# An antibody Fv against an archaeal VOC family protein

The starting design is an antibody Fv that sits across a surface loop and the neighbouring strands of a VOC family protein from a Candidatus Bathyarchaeota archaeon. Every structure and binding outcome here is a computational prediction, with nothing measured.

Target sequence: MMKGIEGMITFTYYYDIEKAAEFYRETLEFEEVLSKDWVKIYKLGQDSHIGLVDAKMGHLKPASEKPVMLSVYVEDVYAVHKMLDEKGVKTNHPPQSSGDLDMKGFLLEDTEGYVIEFLTFYTKPYGE

Starting design: VH: EVQLEQSGAELMKPGASVKISCKATGYTSTNRAMEWIKQRPGHSLEWIGEIDFKFLEAYYNEKVKGKVTFTADASSNTAYMQLSSLTSEDSAVYYCARWYKERQYWGQGTTLTVSS VL: DIELTQSPATLSVTPGDSVSLSCRASQSVYAKLHWYQQKSHESPRLLIKYASTLMSGIPSRFSGSGSGTDFTLSINSVETEDFGVYFCQQVNGGPFTFGGGTKLDIK

The two are predicted to dock like this:
């Protein structure tokens, strides 16, 4: 077992990092913990982070198809959906059951097409 | 064993309202949604919507907006569907269904007949 | 809403025949499609979840395949207990719509 892991940052890459930062900071209301011209970092829960990177300065470039999903699990997915709906954010549907997984959620896209999922676990698939 | 027990058949007049119940038994607790499905004679299944037992929020098929109201009593593990302003188009068998521990359970169905 | 088109509407066969039932979605539902069997005067019974996963207690002569928009339910060597109506359901999102059904009749 790898020892000493203290957390994780997922980096996503953008052609317009300032537009993306406005979405994460203002629309999603994520806590911004670092802001530089080429990178913005948002804290998610206790030890998770998402970092936005300017494509000109990063190792990767945005692509039309992004084979990742940013899944953000929350205490009350209905409260989150209501907040986003009041801000006019388009989602695929209101919170909805997920078949045989004990969760409920919905999807949206950020400013450059990264898919974000918000969900509430009724029974967590990890750690109880 | 998990079972969904629905209330009995209903014979109603046009314009009335009816409330159908679905009681879940055989497990300790769950906040899983209860789904409702309609089937008119000779027609396919129609997903009506679902109600969440933890947050008591409902999601309705647009086709039934204004026709149905879901409620639930989490303490008795019972979901309810109320249909209002009944017409002959509401005559159908109504099922409740729920996922629990990777299996799907269905109620026995409640037949609603709206006399012309 | 995502529309599901099932074909054929009716399929008449003799016990022992092998059959395939089609379900087509109006847009990709990935593998998020379920198959149900409904016998006369009974609740639907889930046969296959997520396109290809056979449910516990369902005979192995049933199988499912497909992804995206085209899905198939196959029954190898139909038995008399298999006659009834078969429905597909998409569970990708929005209202979880059902197909119109395929009736499997004895010839």
């Amino acid at each position: 077992m790898m020892k000493g892991i203290e957390g994780m940052i997922t980096f996503t890459y953008y052609y317009d990092i300032e537009k993306a930062a406005e979405f994460y900071r203002e629309t999603l209301e994520f806590e911004e913990v670092l802001s530089k011209d080429w990178v913005k970092i948002y804290k998610l829960g206790q030890d998770s982070h998402i970092g936005l990177v300017d494509a000109k300065m990063g190792h990767l470039k945005p692509a039309s198809e992004k084979p990742v999903m940013l899944s953000v699990y929350v205490e009350d997915v209905y409260a989150v959906h209501k907040m986003l709906d009041e801000k006019g954010v388009k989602t695929n549907h209101p919170p909805q059951s997920s078949g045989d997984l004990d969760m409920k959620g919905f999807l949206l896209e950020d400013t450059e097409g990264y898919v974000i999922e918000f969900l509430t676990f009724y029974t967590k698939p990890y750690g109880e | 064993e998990v079972q969904l027990e629905q209330s009995g058949a209903e014979l109603m007049k046009p314009g009335a309202s009816v409330k159908i119940s679905c009681k879940a038994t055989g497990y300790t607790s769950t906040n899983r949604a209860m789904e409702w499905i309609k089937q008119r004679p000779g027609h396919s299944l129609e997903w009506i919507g679902e109600i969440d037992f933890k947050f008591l929020e409902a999601y309705y098929n647009e086709k039934v907006k204004g026709k149905v109201t879901f409620t639930a009593d989490a303490s008795s593990n019972t979901a309810y569907m109320q249909l209002s302003s009944l017409t002959s188009e509401d005559s159908a068998v109504y099922y409740c269904a729920r996922w629990y521990k990777e299996r799907q359970y269905w109620g026995q169905g409640t037949t609603l007949t709206v006399s012309s | 809403d995502i529309e599901l088109t099932q074909s054929p509407a009716t399929l008449s066969v003799t016990p022992g025949d092998s059959v395939s039932l089609s379900c087509r979605a109006s847009q990709s539902v990935y593998a998020k499609l379920h198959w149900y069997q409904q016998k006369s005067h009974e609740s639907p019974r889930l046969l296959i979840k997520y396109a290809s996963t056979l449910m516990s207690g369902i005979p192995s002569r049933f199988s499912g395949s497909g992804s995206g928009t085209d899905f198939t339910l196959s029954i190898n060597s139909v038995e008399t207990e298999d006659f009834g109506v078969y429905f597909c359901q998409q569970v990708n999102g929005g209202p979880f719509t059902f197909g119109g059904g395929t009736k499997l009749d004895i010839k």

Numbering is sequential along each chain. The target loop runs from H93 to D102, with light-chain CDR-L3 against Q96, heavy-chain E50 against S97, heavy-chain R32 against D102, and light-chain K49 and Y50 against D100. Beside it, CDR-H2 covers a patch formed by target D76, Y78, K104, T120 and Y122.

Each variant is built on and compared with the working design, meaning the best one so far.

## The light-chain CDR-L1 and CDR-L3 loops

With light-chain A31S, predicted affinity holds, and the working design keeps alanine. Neither side chain makes steady contact with the target from this CDR-L1 position, so the added hydroxyl has no obvious partner.

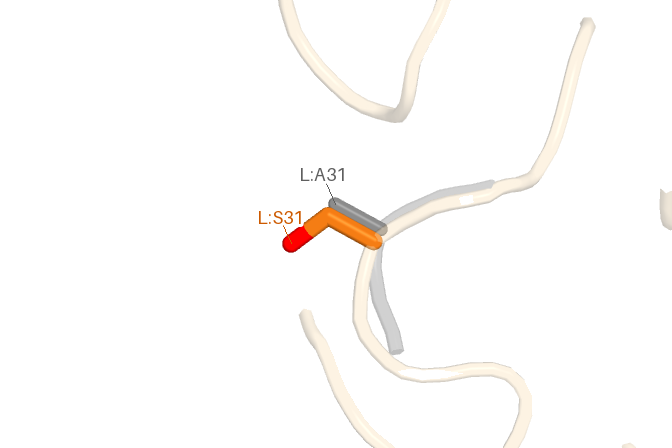
Light-chain A31S, with no target residue near enough to draw; close-ups show the old side chain in gray, the new one in orange and target residues in blue. Each close-up shows one of several predicted models, with close polar atoms joined by dashes; the text follows the consensus of the predictions, so the two can differ.

On this prediction, light-chain G94N would make binding much weaker, so glycine stays. In CDR-L3, G94 hydrogen bonds to target Q96 through its backbone, while the asparagine variant cannot be placed reliably on the target. A side chain here may crowd the target loop or disturb a backbone shape that glycine adopts easily.

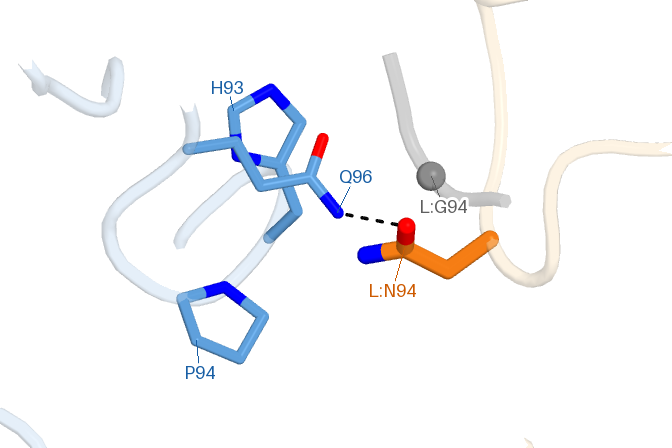
Light-chain G94N beside target H93, P94 and Q96.

Light-chain F96W computes as positive for binding and joins the working design. The phenylalanine in CDR-L3 rests against target Q96, whereas tryptophan covers both Q96 and S97. Heavy-chain Y59 also gains contact with target H93. The larger ring probably fills spare room along the loop.

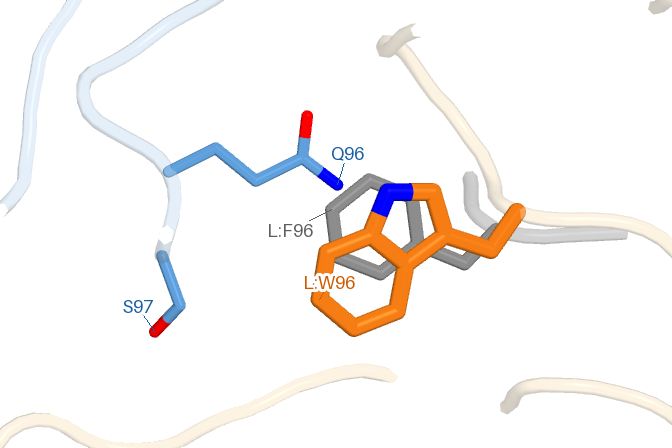
Light-chain F96W with target Q96 and S97.

## The heavy-chain CDR-H1 and CDR-H2 loops

Under heavy-chain D52R, interaction with the target is predicted to be strongly disfavoured, and aspartate is retained. D52 in CDR-H2 forms a salt bridge with target K104, hydrogen bonds to Y122 and lies against Y78. Arginine leaves no dependable model of the complex, plausibly because it puts a bulky positive group beside a lysine.

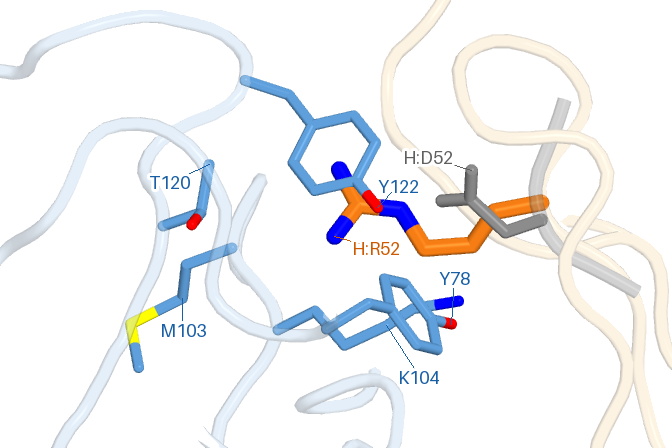
Heavy-chain D52R, laid onto the earlier design's pose, with target Y78, M103, K104, T120 and Y122.

As a result of heavy-chain E50G, computed affinity drops sharply, and the substitution is discarded. This CDR-H2 glutamate lies along target Q96 and S97, hydrogen bonds to both the backbone and side chain of S97, and pairs with K104. Glycine can supply none of those side-chain interactions, and the binding mode becomes uncertain.

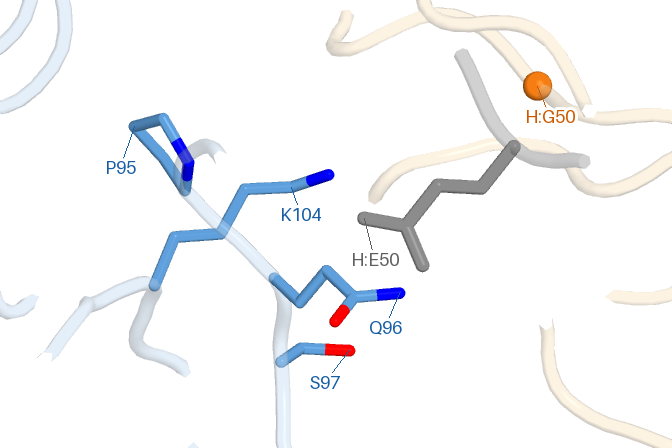
Heavy-chain E50G with target P95, Q96, S97 and K104.

Heavy-chain N31Q would make binding no different in the model, so asparagine remains. N31 in CDR-H1 leans on target Y122, and the longer glutamine only grazes it. That contact seems to contribute little.

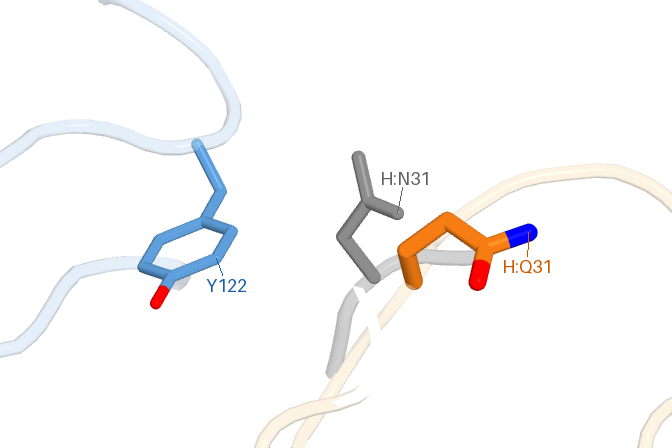
Heavy-chain N31Q next to target Y122.

Against the working design, heavy-chain E50D computes as strongly negative for binding and is dropped. Aspartate keeps the charge but is one methylene shorter, and no convincing complex emerges. The likely lesson is that charge alone is insufficient: the carboxylate must extend far enough to meet partners such as target S97.

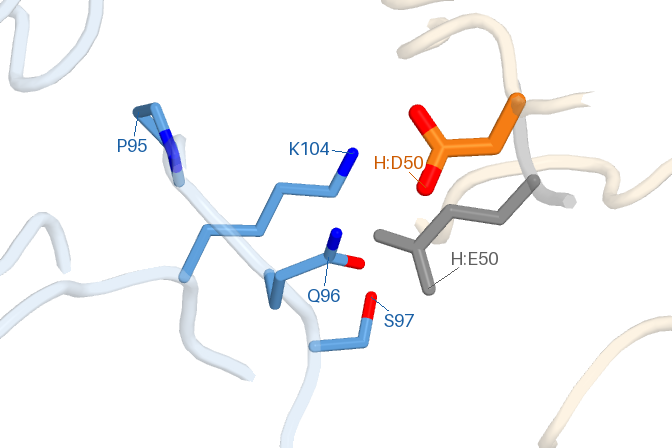
Heavy-chain E50D with target P95, Q96, S97 and K104.

With heavy-chain Y59T, interaction is expected to be disfavoured, and tyrosine stays. Its ring in CDR-H2 spans target H93, P94 and Q96. Threonine keeps P94 and adds a hydrogen bond to the P95 backbone, but that apparently does not make up for the broad aromatic surface it gives away.

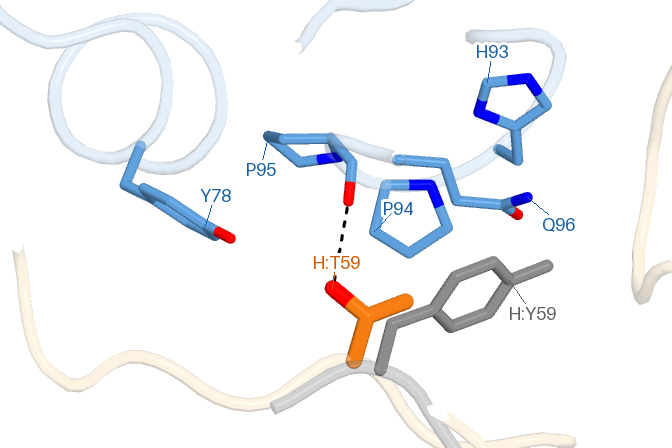
Heavy-chain Y59T with target Y78, H93, P94, P95 and Q96.

Predicted affinity falls steeply with heavy-chain F55G, which is set aside. F55 in CDR-H2 nestles against target D76, Y78 and Y122, and with glycine the Fv has no well-defined placement. Removing the ring presumably leaves a gap over this patch, and glycine may loosen the CDR as well.

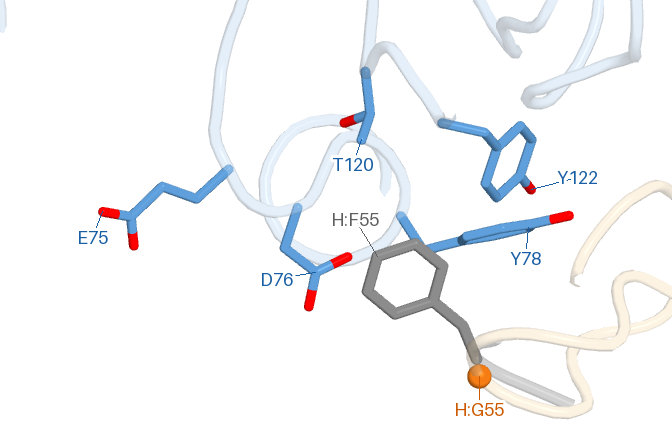
Heavy-chain F55G with target E75, D76, Y78, T120 and Y122.

On this prediction, heavy-chain K54E would make binding stronger, and it is carried forward. The CDR-H2 lysine lies against target Y122, while glutamate forms a salt bridge with target K104. Replacing a positive charge with a negative one near that lysine is the likely benefit.

The neighbours adjust too. Heavy-chain E50 gives up its own bridge to target K104, and heavy-chain F55 now touches that lysine. Target Y122 loses packing from heavy-chain D52 and gains it from heavy-chain R32.

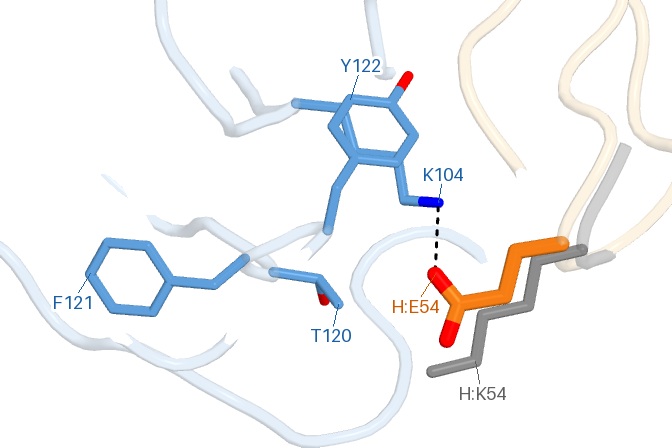
Heavy-chain K54E with target K104, T120, F121 and Y122.

Heavy-chain F55Y computes as flat for binding, so the working design keeps phenylalanine. Tyrosine preserves the packing on target D76 and Y78, loses K104 and adds a hydrogen bond to the E75 backbone. Light-chain K49 also settles against target D100. Either ring seems to serve, with no net reward for the extra hydrogen bond.

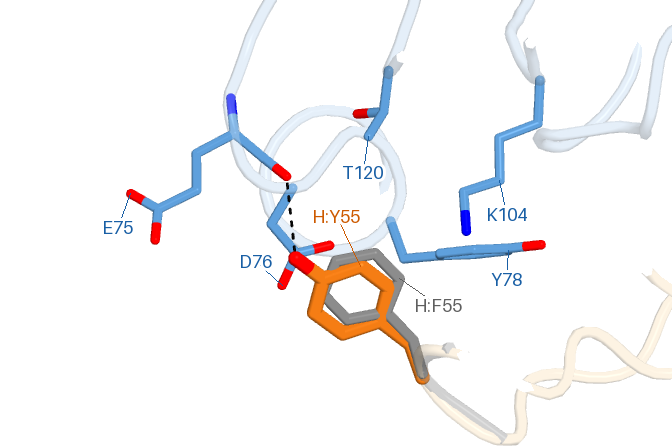
Heavy-chain F55Y with target E75, D76, Y78, K104 and T120.

## Around target Q96 and S97

Under heavy-chain E50N, modelled interaction is strongly disfavoured, and glutamate stays. Asparagine is both shorter and neutral, and it yields no trustworthy bound structure. E50 no longer bridges to target K104 in the working design, so its value probably lies in its fit against Q96 and its hydrogen bonds to S97.

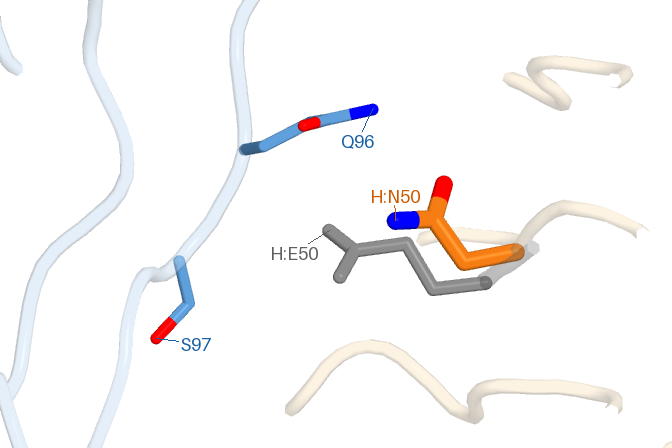
Heavy-chain E50N with target Q96 and S97.

As a result of light-chain G94A, predicted affinity decreases, and glycine is kept. The backbone hydrogen bond to target Q96 disappears, and alanine merely brushes H93.

The loop seems to seat differently. Heavy-chain E50 loses its Q96 packing and its bond to the S97 side chain, and heavy-chain R32 loses its bond to the G99 backbone. New contacts from heavy-chain A33, E35 and E50 to target S97 or S98 apparently fail to compensate. Together with G94N, this suggests that even a methyl group is unwelcome here.

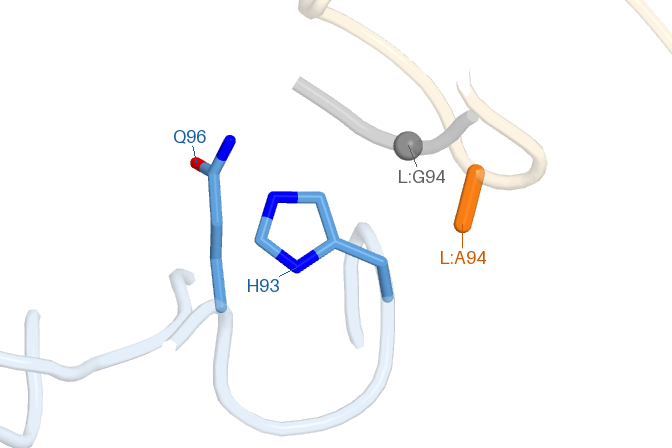
Light-chain G94A beside target H93 and Q96.

## The target's D100–D102 stretch and Y78 patch

Heavy-chain R32S would leave predicted binding about the same, and it is not adopted. The CDR-H1 arginine forms a salt bridge with target D102, hydrogen bonds to the G99 backbone and lies against Y122. Serine only skims Y122, and heavy-chain E50 also loses a hydrogen bond to S97. The contacts do not explain why so much can go at so little cost.

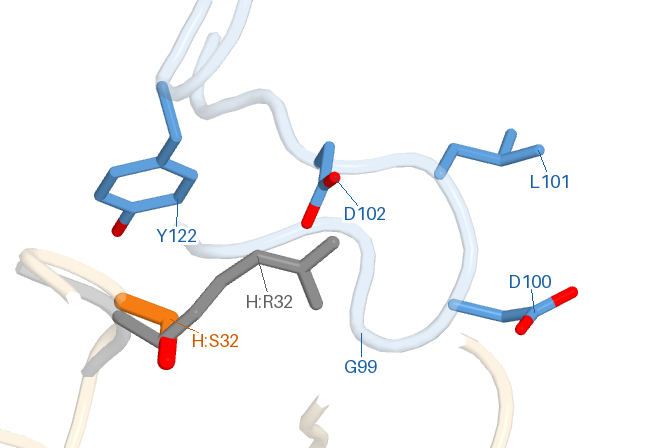
Heavy-chain R32S with target G99, D100, L101, D102 and Y122.

Heavy-chain F55I computes as strongly negative for binding, so phenylalanine stays. Isoleucine keeps contact with target Y78 but loses D76 and K104. Since tyrosine also loses K104 and is tolerated, the likelier problem is shape: a branched aliphatic side chain cannot span D76 and Y78 as a flat ring does.

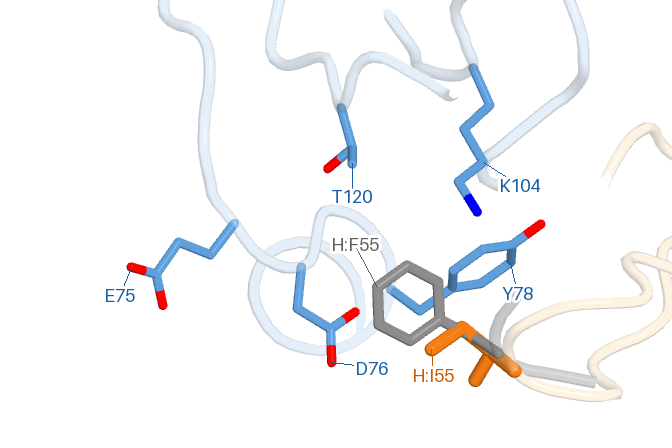
Heavy-chain F55I with target E75, D76, Y78, K104 and T120.

Under heavy-chain R32L, interaction is predicted to be disfavoured, and arginine remains. Leucine rests on target Y122 and gives up G99 and D102, but serine loses those two without penalty. The difference may lie in wider disruption: heavy-chain N31 leaves Y122, and light-chain Y50 and G94 lose their hydrogen bonds to target D100 and Q96, respectively, although light-chain K49 gains packing on D100.

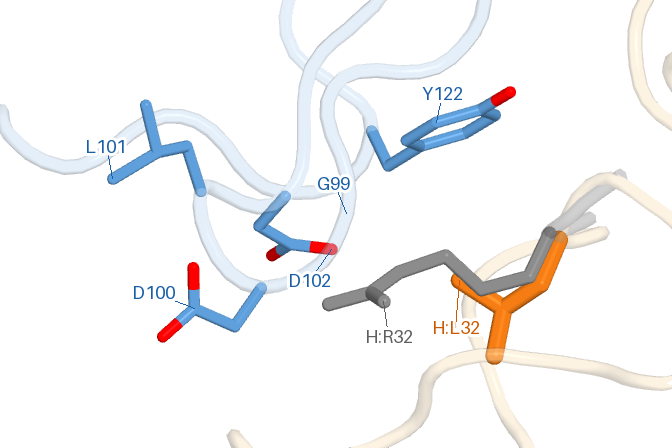
Heavy-chain R32L with target G99, D100, L101, D102 and Y122.

With light-chain Y50W, computed affinity increases, and the substitution enters the working design. The CDR-L2 tyrosine contacts only target D100. Tryptophan still hydrogen bonds to D100 and shifts its packing to S98 and L101, while light-chain K49 closes against D100. This wider coverage seems to outweigh the loss of two hydrogen bonds, from heavy-chain R32 to the G99 backbone and from heavy-chain D52 to Y122.

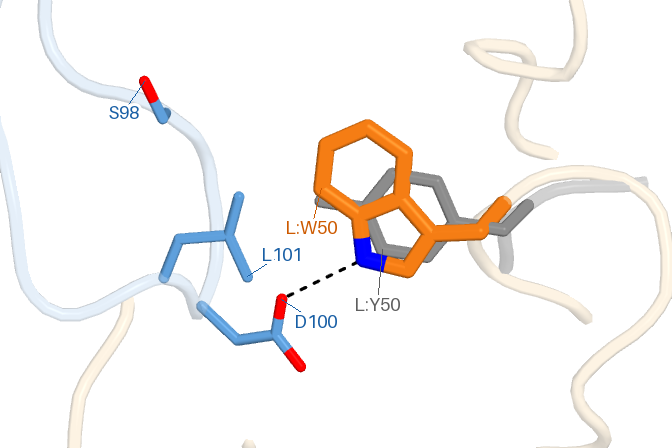
Light-chain Y50W with target S98, D100 and L101.

## What this target wants from a binder

The best design overall combines light-chain F96W, heavy-chain K54E and light-chain Y50W. It is predicted to bind much better than the starting design, with a confidently modelled interface.

Final design: VH: EVQLEQSGAELMKPGASVKISCKATGYTSTNRAMEWIKQRPGHSLEWIGEIDFEFLEAYYNEKVKGKVTFTADASSNTAYMQLSSLTSEDSAVYYCARWYKERQYWGQGTTLTVSS VL: DIELTQSPATLSVTPGDSVSLSCRASQSVYAKLHWYQQKSHESPRLLIKWASTLMSGIPSRFSGSGSGTDFTLSINSVETEDFGVYFCQQVNGGPWTFGGGTKLDIK

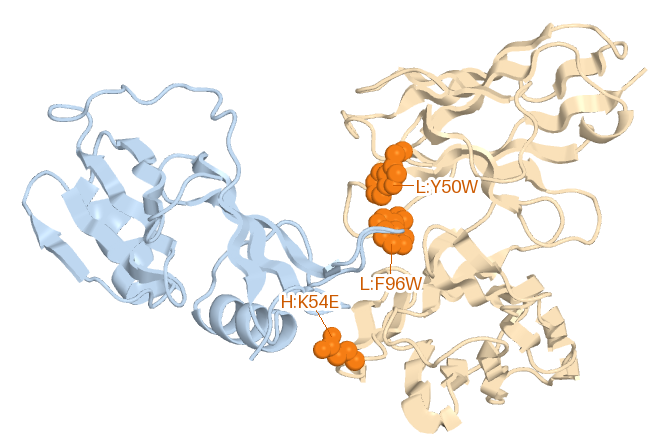
The whole final complex, with the target in pale blue, the binder in pale orange and the side chains that differ from the start as orange spheres.

Along the target's H93–D102 loop, the predictions favor broad aromatic side chains: heavy-chain Y59 over H93, P94 and Q96, light-chain W96 over Q96 and S97, and light-chain W50 over S98 and L101. They also favor glutamate at heavy-chain 50 to hydrogen bond with S97, and glycine at light-chain 94, whose backbone meets Q96.

On the adjacent patch, they favor acidic residues at heavy-chain 52 and 54. Both pair with target K104 in the final model, and E54 also reaches K124. Heavy-chain 55 does best with phenylalanine or tyrosine across D76 and Y78. Position 31 on each chain tolerates the conservative substitution tried, and heavy-chain 32 accepts arginine or serine.

The changes to avoid, on these predictions, are positive charge facing target K104, a shorter residue at heavy-chain 50, a side chain at light-chain 94, leucine at heavy-chain 32, and loss of the ring at heavy-chain 55 or 59.